Sequence changes in a minibinder against Staphylococcus aureus trigger factor

The target was the FKBP-type PPIase domain of trigger factor from Staphylococcus aureus.

Target sequence: GDTVNIDFSGSVDGEEFEGGQAEGYDLEIGSGSFIPGFEEQLEGMKVDEEKDVVVTFPEEYHAEELAGKEATFKTKVNEIKFKEVP

Starting binder sequence: SAIEEFFRLMERYLKAKSKRERKRILKRIYRLIRRVLRANGNEEGLRMFDEEEFERPAPTMFVLMPLEVIRRIMRRLLQ

The predicted pose of the binder on its target:
């Protein structure tokens, strides 16, 4: 699908965690790169739009401190790159 | 193999309790990855794993990506 360039800052229980922040990150929607629920909530967002993206980490997760926890990512879309088909 | 070493280092990173230890482990991970990428002539990969920016892309990858996704990416990068 389309690639969005995003800034995001994630927190659990109001506390930021290492790895939960990025600026200017290119993410392809539908790629399955991020934990489930994240990419789906970016669909329909407009350039310069900000949204709280709420996801829950899987119960079985390699980052054990986050497993099963709900995280909120304050997310801003900087650019949308649409896939063009001739 | 480099892939086995990467996952050993990633596990240590995720278990580390001090910022100083996490930073030390990240440097090892980036050096490992960049060594293989240089050997393979993978210029795109080298831009992705820039040592001066090592605190951003790797931690996001380790935390926000499912393990299966990380494994797939690392297999491609580290062959």

All structures and binding outcomes were predicted by a computer model, and none was measured.

The first variant, A16->S/L64->M, was predicted to bind slightly more tightly than the starting design. Binder L64, in helix 4, had sat among target F8, F34, F57 and F73. Methionine reached F38 in place of F57 and kept the backbone hydrogen bond with target I35, while binder V63 gained contact with target L66. A flexible, unbranched side chain may have suited this aromatic pocket, although its effect was not separated from the change at binder loop position 16, which had no steady target contact. The variant became the incumbent.

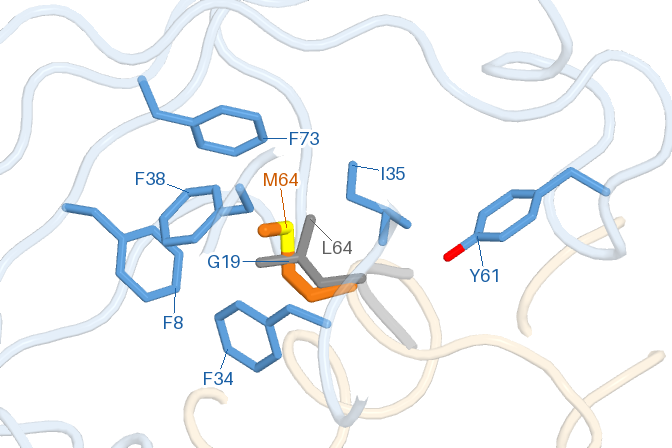
Binder L64->M with target F8, F34, I35, F38 and F73, showing the old side chain in gray, the new one in orange and target residues in blue. These views use one predicted model apiece and draw its polar contacts as dashes; only those that persist from model to model count as bonds in the text.

T60->V/L67->E/I73->R was more likely to bind, by the model, and replaced the incumbent. In binder helix 4, T60 had hydrogen-bonded to the backbone of target G19 and Q21, whereas the similarly sized but nonpolar valine lay against target Y25 and F34. In helix 5, E67 retained the leucine's contact with target H62, and R73 formed a new hydrogen bond to target S33. Binder M10 also met H62, and the contact with target L66 lapsed. Valine plausibly matched its aromatic neighbors, but the gain could not be assigned to one change.

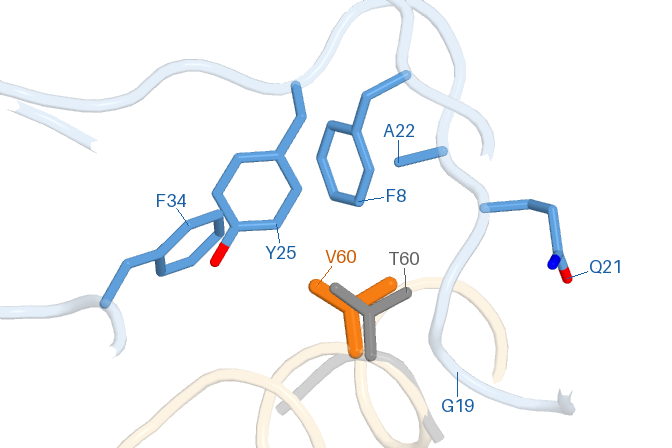
Binder T60->V with target G19, Q21, Y25 and F34.

F7->M/A39->R/G45->A left predicted binding about the same, and the incumbent stayed. These positions, in binder helices 1, 2 and 3, had no steady target contact before or after. Binder E11 came close to the like-charged target E64 and binder V60 lost target F34, without evident net cost.

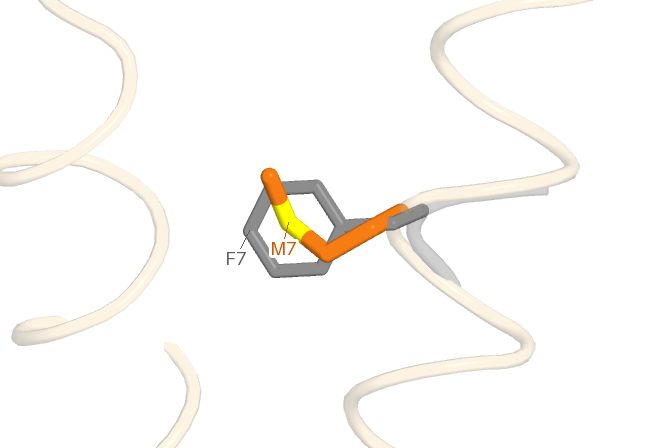
Binder F7->M, with no target residue close enough to be drawn.

V63->I/V69->T/R73->N was expected to be a much weaker binder and was discarded. In binder helix 4, I63 kept the valine's contacts with target F17, G19, F57 and Y61 and added L66. In helix 5, T69 rested on target S33, which valine had only grazed, while N73 lost the hydrogen bond to that serine. New contacts elsewhere included a salt bridge from binder R56 to target E23. The contacts did not readily explain so large a decline, though the extra bulk of isoleucine may have strained a close fit.

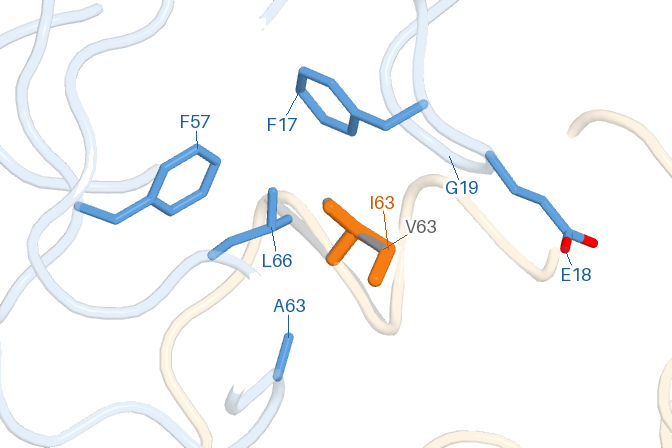
Binder V63->I with target F17, G19, F57 and L66.

The calculation neither favored nor disfavored A39->R/E55->L, which was not retained. Neither binder position, in helices 2 and 4, steadily engaged the target with either side chain. Binder M64 gained packing against target I35, and binder E11 again approached target E64.

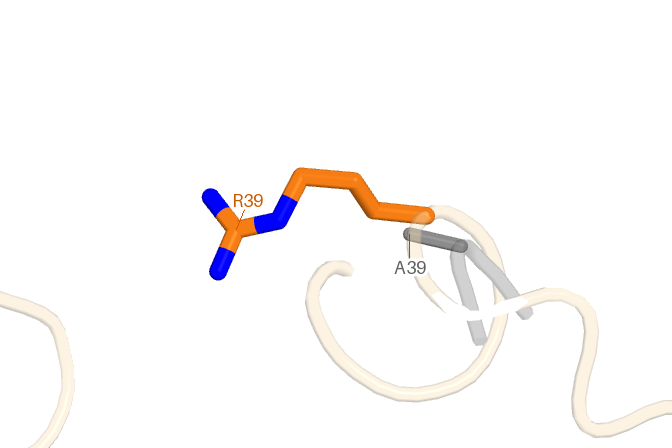
Binder A39->R, with no target residue near enough to show.

A39->R/P57->Q was expected to help, and both changes entered the incumbent. Neither site held a steady target contact before or after. Binder Y13 replaced binder R22 in lying against target E18, a shift that did not clearly explain the gain. Because R39 had already appeared in two neutral variants, removing a conformationally restrictive proline from helix 4 was a possible cause, but it was not tested alone.

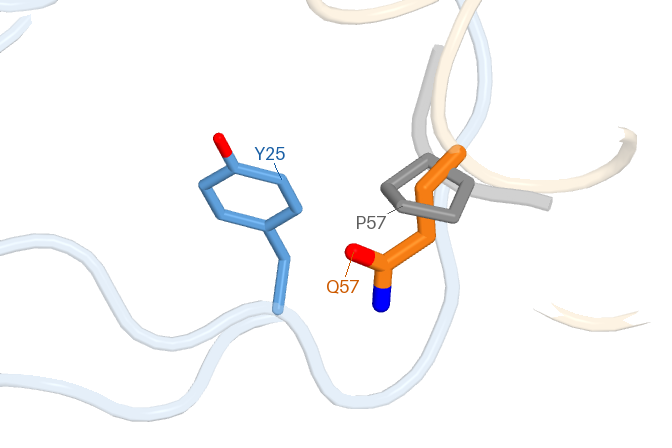
Binder P57->Q with target Y25.

With I3->L/I29->Q, the design was about as likely to bind as the incumbent, by the model, and the changes were dropped. These sites in binder helices 1 and 2 stayed out of steady contact with the target. Binder Y13 lost its packing against target E18 but kept its hydrogen bond.

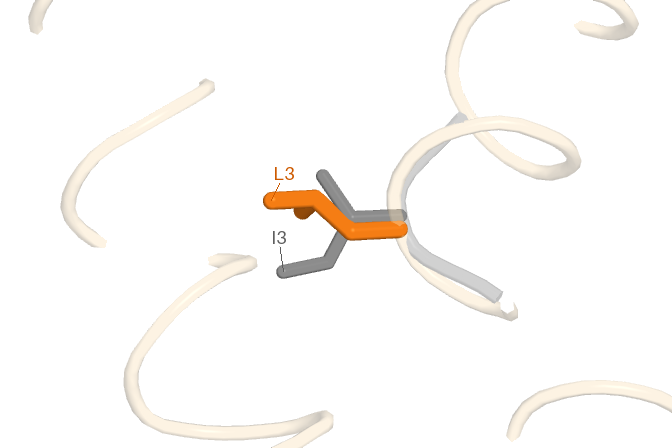
Binder I3->L, with no target residue within drawing range.

V69->Y/R73->T made no appreciable difference to predicted binding and was not adopted. In binder helix 5, the larger Y69 covered target loop residues G32 and S33, which valine had scarcely reached, while T73 gave up the hydrogen bond to S33. Binder K17 formed a salt bridge with target E65, but binder M65 and P66 lost contact with target F34 and I35, respectively. The gains and losses may have offset each other.

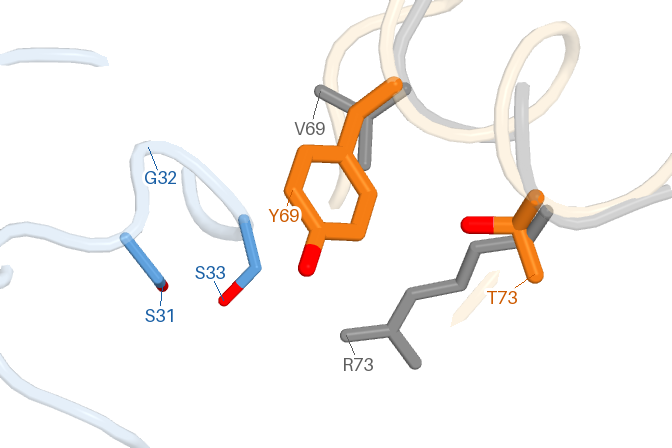
Binder V69->Y/R73->T with target S31, G32 and S33.

D50->S/R73->I was predicted to bind about as tightly as the incumbent, which remained. Binder loop position 50 had no steady partner on the target in either form. Restoring isoleucine at binder position 73 removed the hydrogen bond to target S33, suggesting that this bond was dispensable, although the salt bridge from binder K17 to target E65 reappeared and could have compensated.

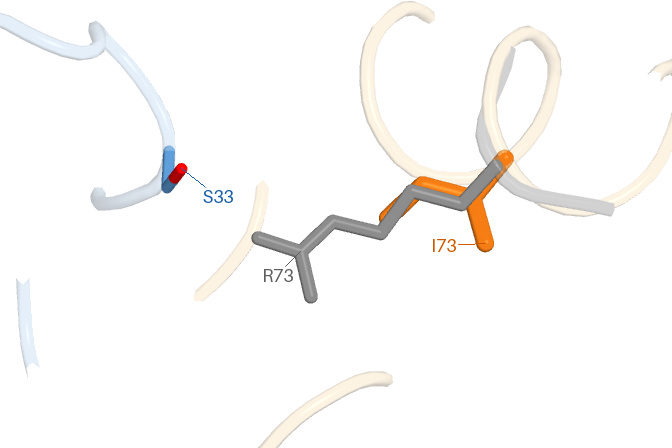
Binder R73->I with target S33.

P59->S/V60->W was disfavored by the calculation and set aside. Binder position 59, in helix 4, only brushed target E18 and G19 as either residue. V60 had touched target Y25, whereas tryptophan spread across F8, G19, A22, Y25 and F34. Despite this broader coverage, binder Y13 lost its hydrogen bond and packing with target E18, and binder V63 lost target F17. The large ring may have displaced the target loop carrying those residues, though losing proline could also have mattered.

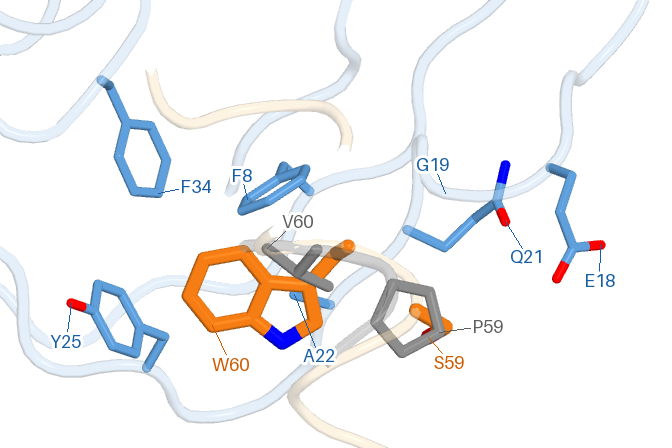
Binder P59->S/V60->W with target F8, E18, G19, A22, Y25 and F34.

M64->F/P66->Y was predicted to bind far more weakly, so the incumbent stood. Binder F64 remained in the aromatic pocket but no longer reached target F38, and its backbone bonded to target Y61 instead of I35. In the adjoining binder loop, P66 had rested on target F34 and I35, while tyrosine lay along G32, S33 and P36 and made a backbone hydrogen bond with S33. Binder L14 also left target H62 and A63. Together, the two rings probably forced this segment to sit differently.

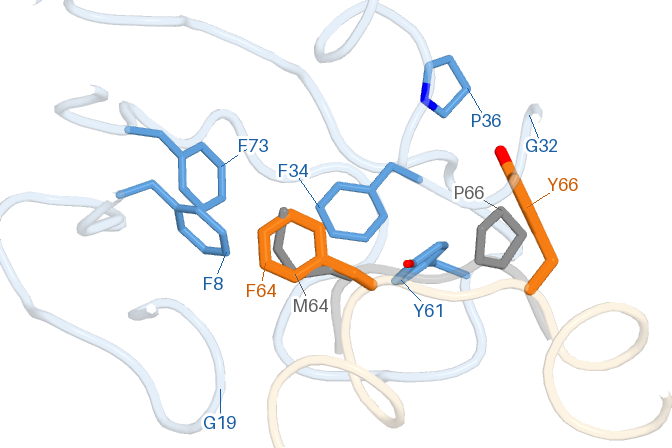
Binder M64->F/P66->Y with target F8, G32, F34, P36, Y61 and F73.

M65->L/I70->T was expected to hurt and was not carried forward. Binder loop residue M65 had touched target F34 and made backbone hydrogen bonds to target Y61 and H62. Leucine added contact with target S33 but lost the bond to H62. The smaller, polar T70 in helix 5 lost the isoleucine's contact with that same histidine, and binder P66 separated from target F34 and I35. A looser hold on both target loops was a likely explanation.

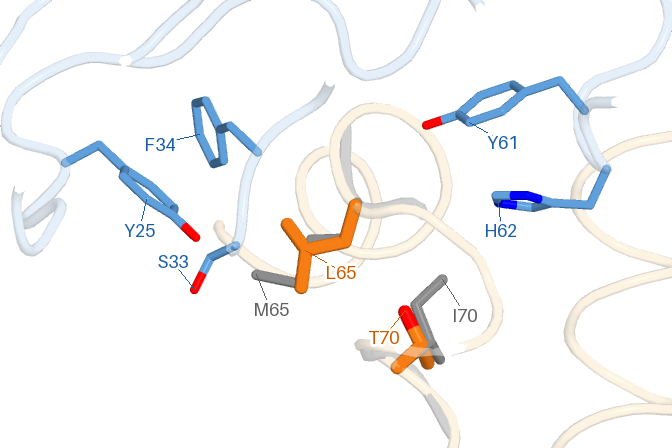
Binder M65->L/I70->T with target S33, F34, Y61 and H62.

By the model, L14->W/P59->N/V60->F was much less likely to bind, and it was rejected. In binder helix 1, W14 kept the leucine's contact with target H62 but lost A63, while N59 remained as peripheral as proline. Binder F60 extended beyond target Y25 to F8, G19, Q21 and A22. As with tryptophan there, binder Y13 lost target E18 and binder V63 lost target F17. This repetition suggested crowding at position 60, although both variants also lacked P59.

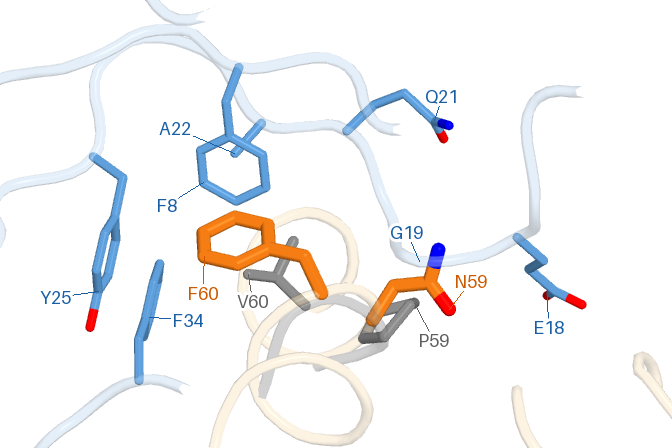
Binder P59->N/V60->F with target F8, E18, G19, Q21, A22 and Y25.

R34->K/E52->R was expected to be neither a stronger nor a weaker binder, leaving the incumbent in place. Neither site, in binder helices 2 and 4, had a steady target contact before or after. Binder Y13 and R73 lost their hydrogen bonds to target E18 and S33, while binder K17 paired with target E65. Loss of the Y13 bond thus did not always accompany a decline.

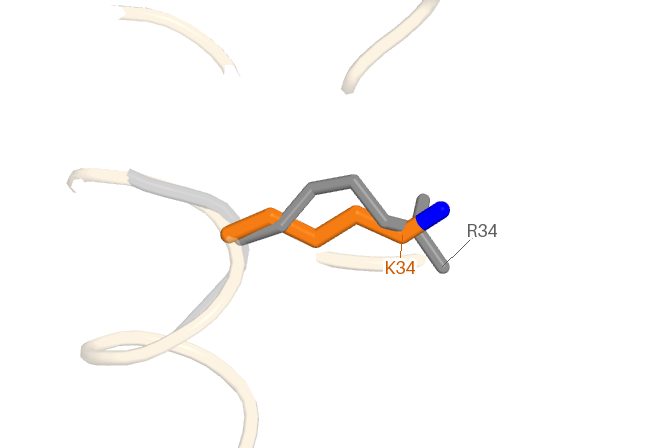
Binder R34->K, with no target residue close enough to appear.

The calculation was also indifferent to K23->R/R73->I, and the incumbent was kept. Binder position 23, in helix 2, stayed positively charged and without a steady target partner. Binder I73 again lacked the hydrogen bond to target S33, making its loss an unlikely sole cause of the earlier decline with V63->I/V69->T/R73->N.

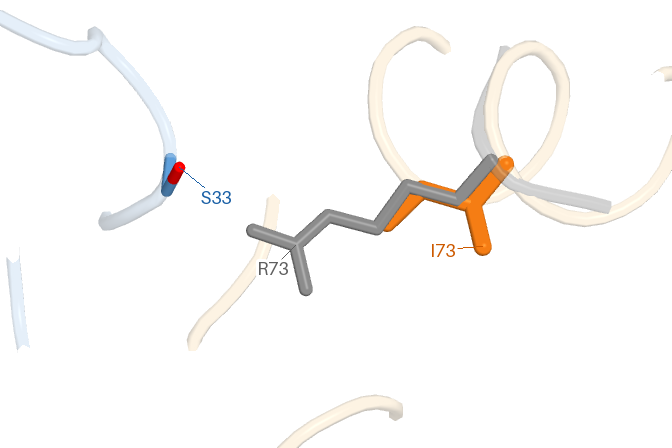
Binder R73->I beside target S33.

M10->Y/Y13->E/L14->T was strongly disfavored by the calculation and was discarded. All three changes lay in binder helix 1. Y10 hydrogen-bonded to target H62 where methionine had packed, E13 lost the tyrosine's interactions with target E18, and T14 barely reached H62 and lost A63. Binder M65 and I70 also let go of H62. Less nonpolar cover around the histidine and repulsion between binder E13 and target E18 were both plausible causes.

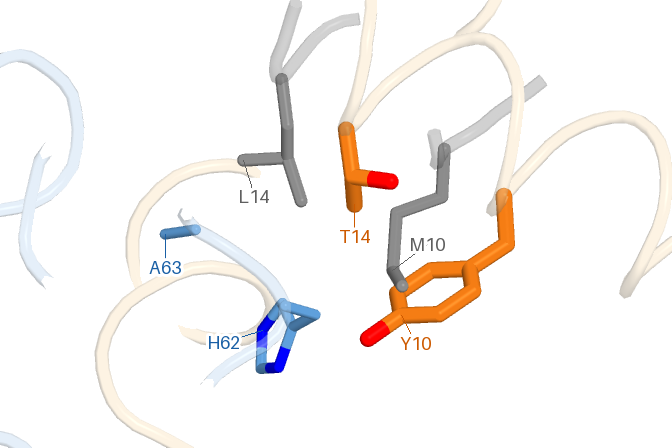
Binder M10->Y/L14->T with target H62 and A63.

The best design overall carried A16->S/A39->R/P57->Q/T60->V/L64->M/L67->E/I73->R. It was predicted to bind far more tightly than the starting design, with moderate confidence in the modelled interface.

Final binder sequence: SAIEEFFRLMERYLKSKSKRERKRILKRIYRLIRRVLRRNGNEEGLRMFDEEEFERQAPVMFVMMPEEVIRRRMRRLLQ

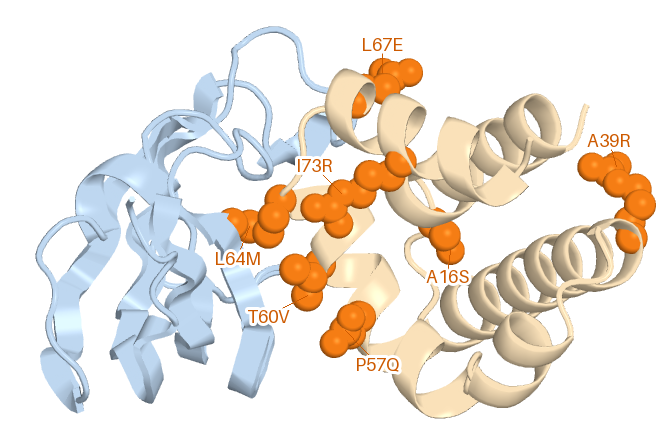
The final complex, with the target in pale blue, the binder in pale orange and side chains that differ from the start as orange spheres.

Taken together, the predictions favored an interface centered on binder positions 60 to 66, although every variant combined changes and single-site preferences remained inferences. This segment placed flexible, nonpolar M64 in the pocket of target F8, F34, F38 and F73, compact V60 against target Y25, V63 against target F17 and G19, and M65 and P66 against target F34. Its backbone hydrogen-bonded to target I35, Y61 and H62. Around it, the predictions favored nonpolar side chains at binder positions 10, 14 and 70 enclosing target H62, with binder Y13 and R22 offering a hydrogen bond and a positive charge to target E18. Glutamine at binder position 57 was favored alongside R39, position 73 tolerated several residues, and most changes outside the interface made little difference.

The predictions argued against large aromatics at binder position 60 combined with loss of P59, aromatics at 64 and 66 together, and the combinations containing I63 or L65. They also disfavored variants that put polar residues at binder positions 10, 14 or 70, or an acid opposite target E18. Added contact area did not improve predicted binding when it came at the expense of the central backbone hydrogen bonds or the packing around target H62.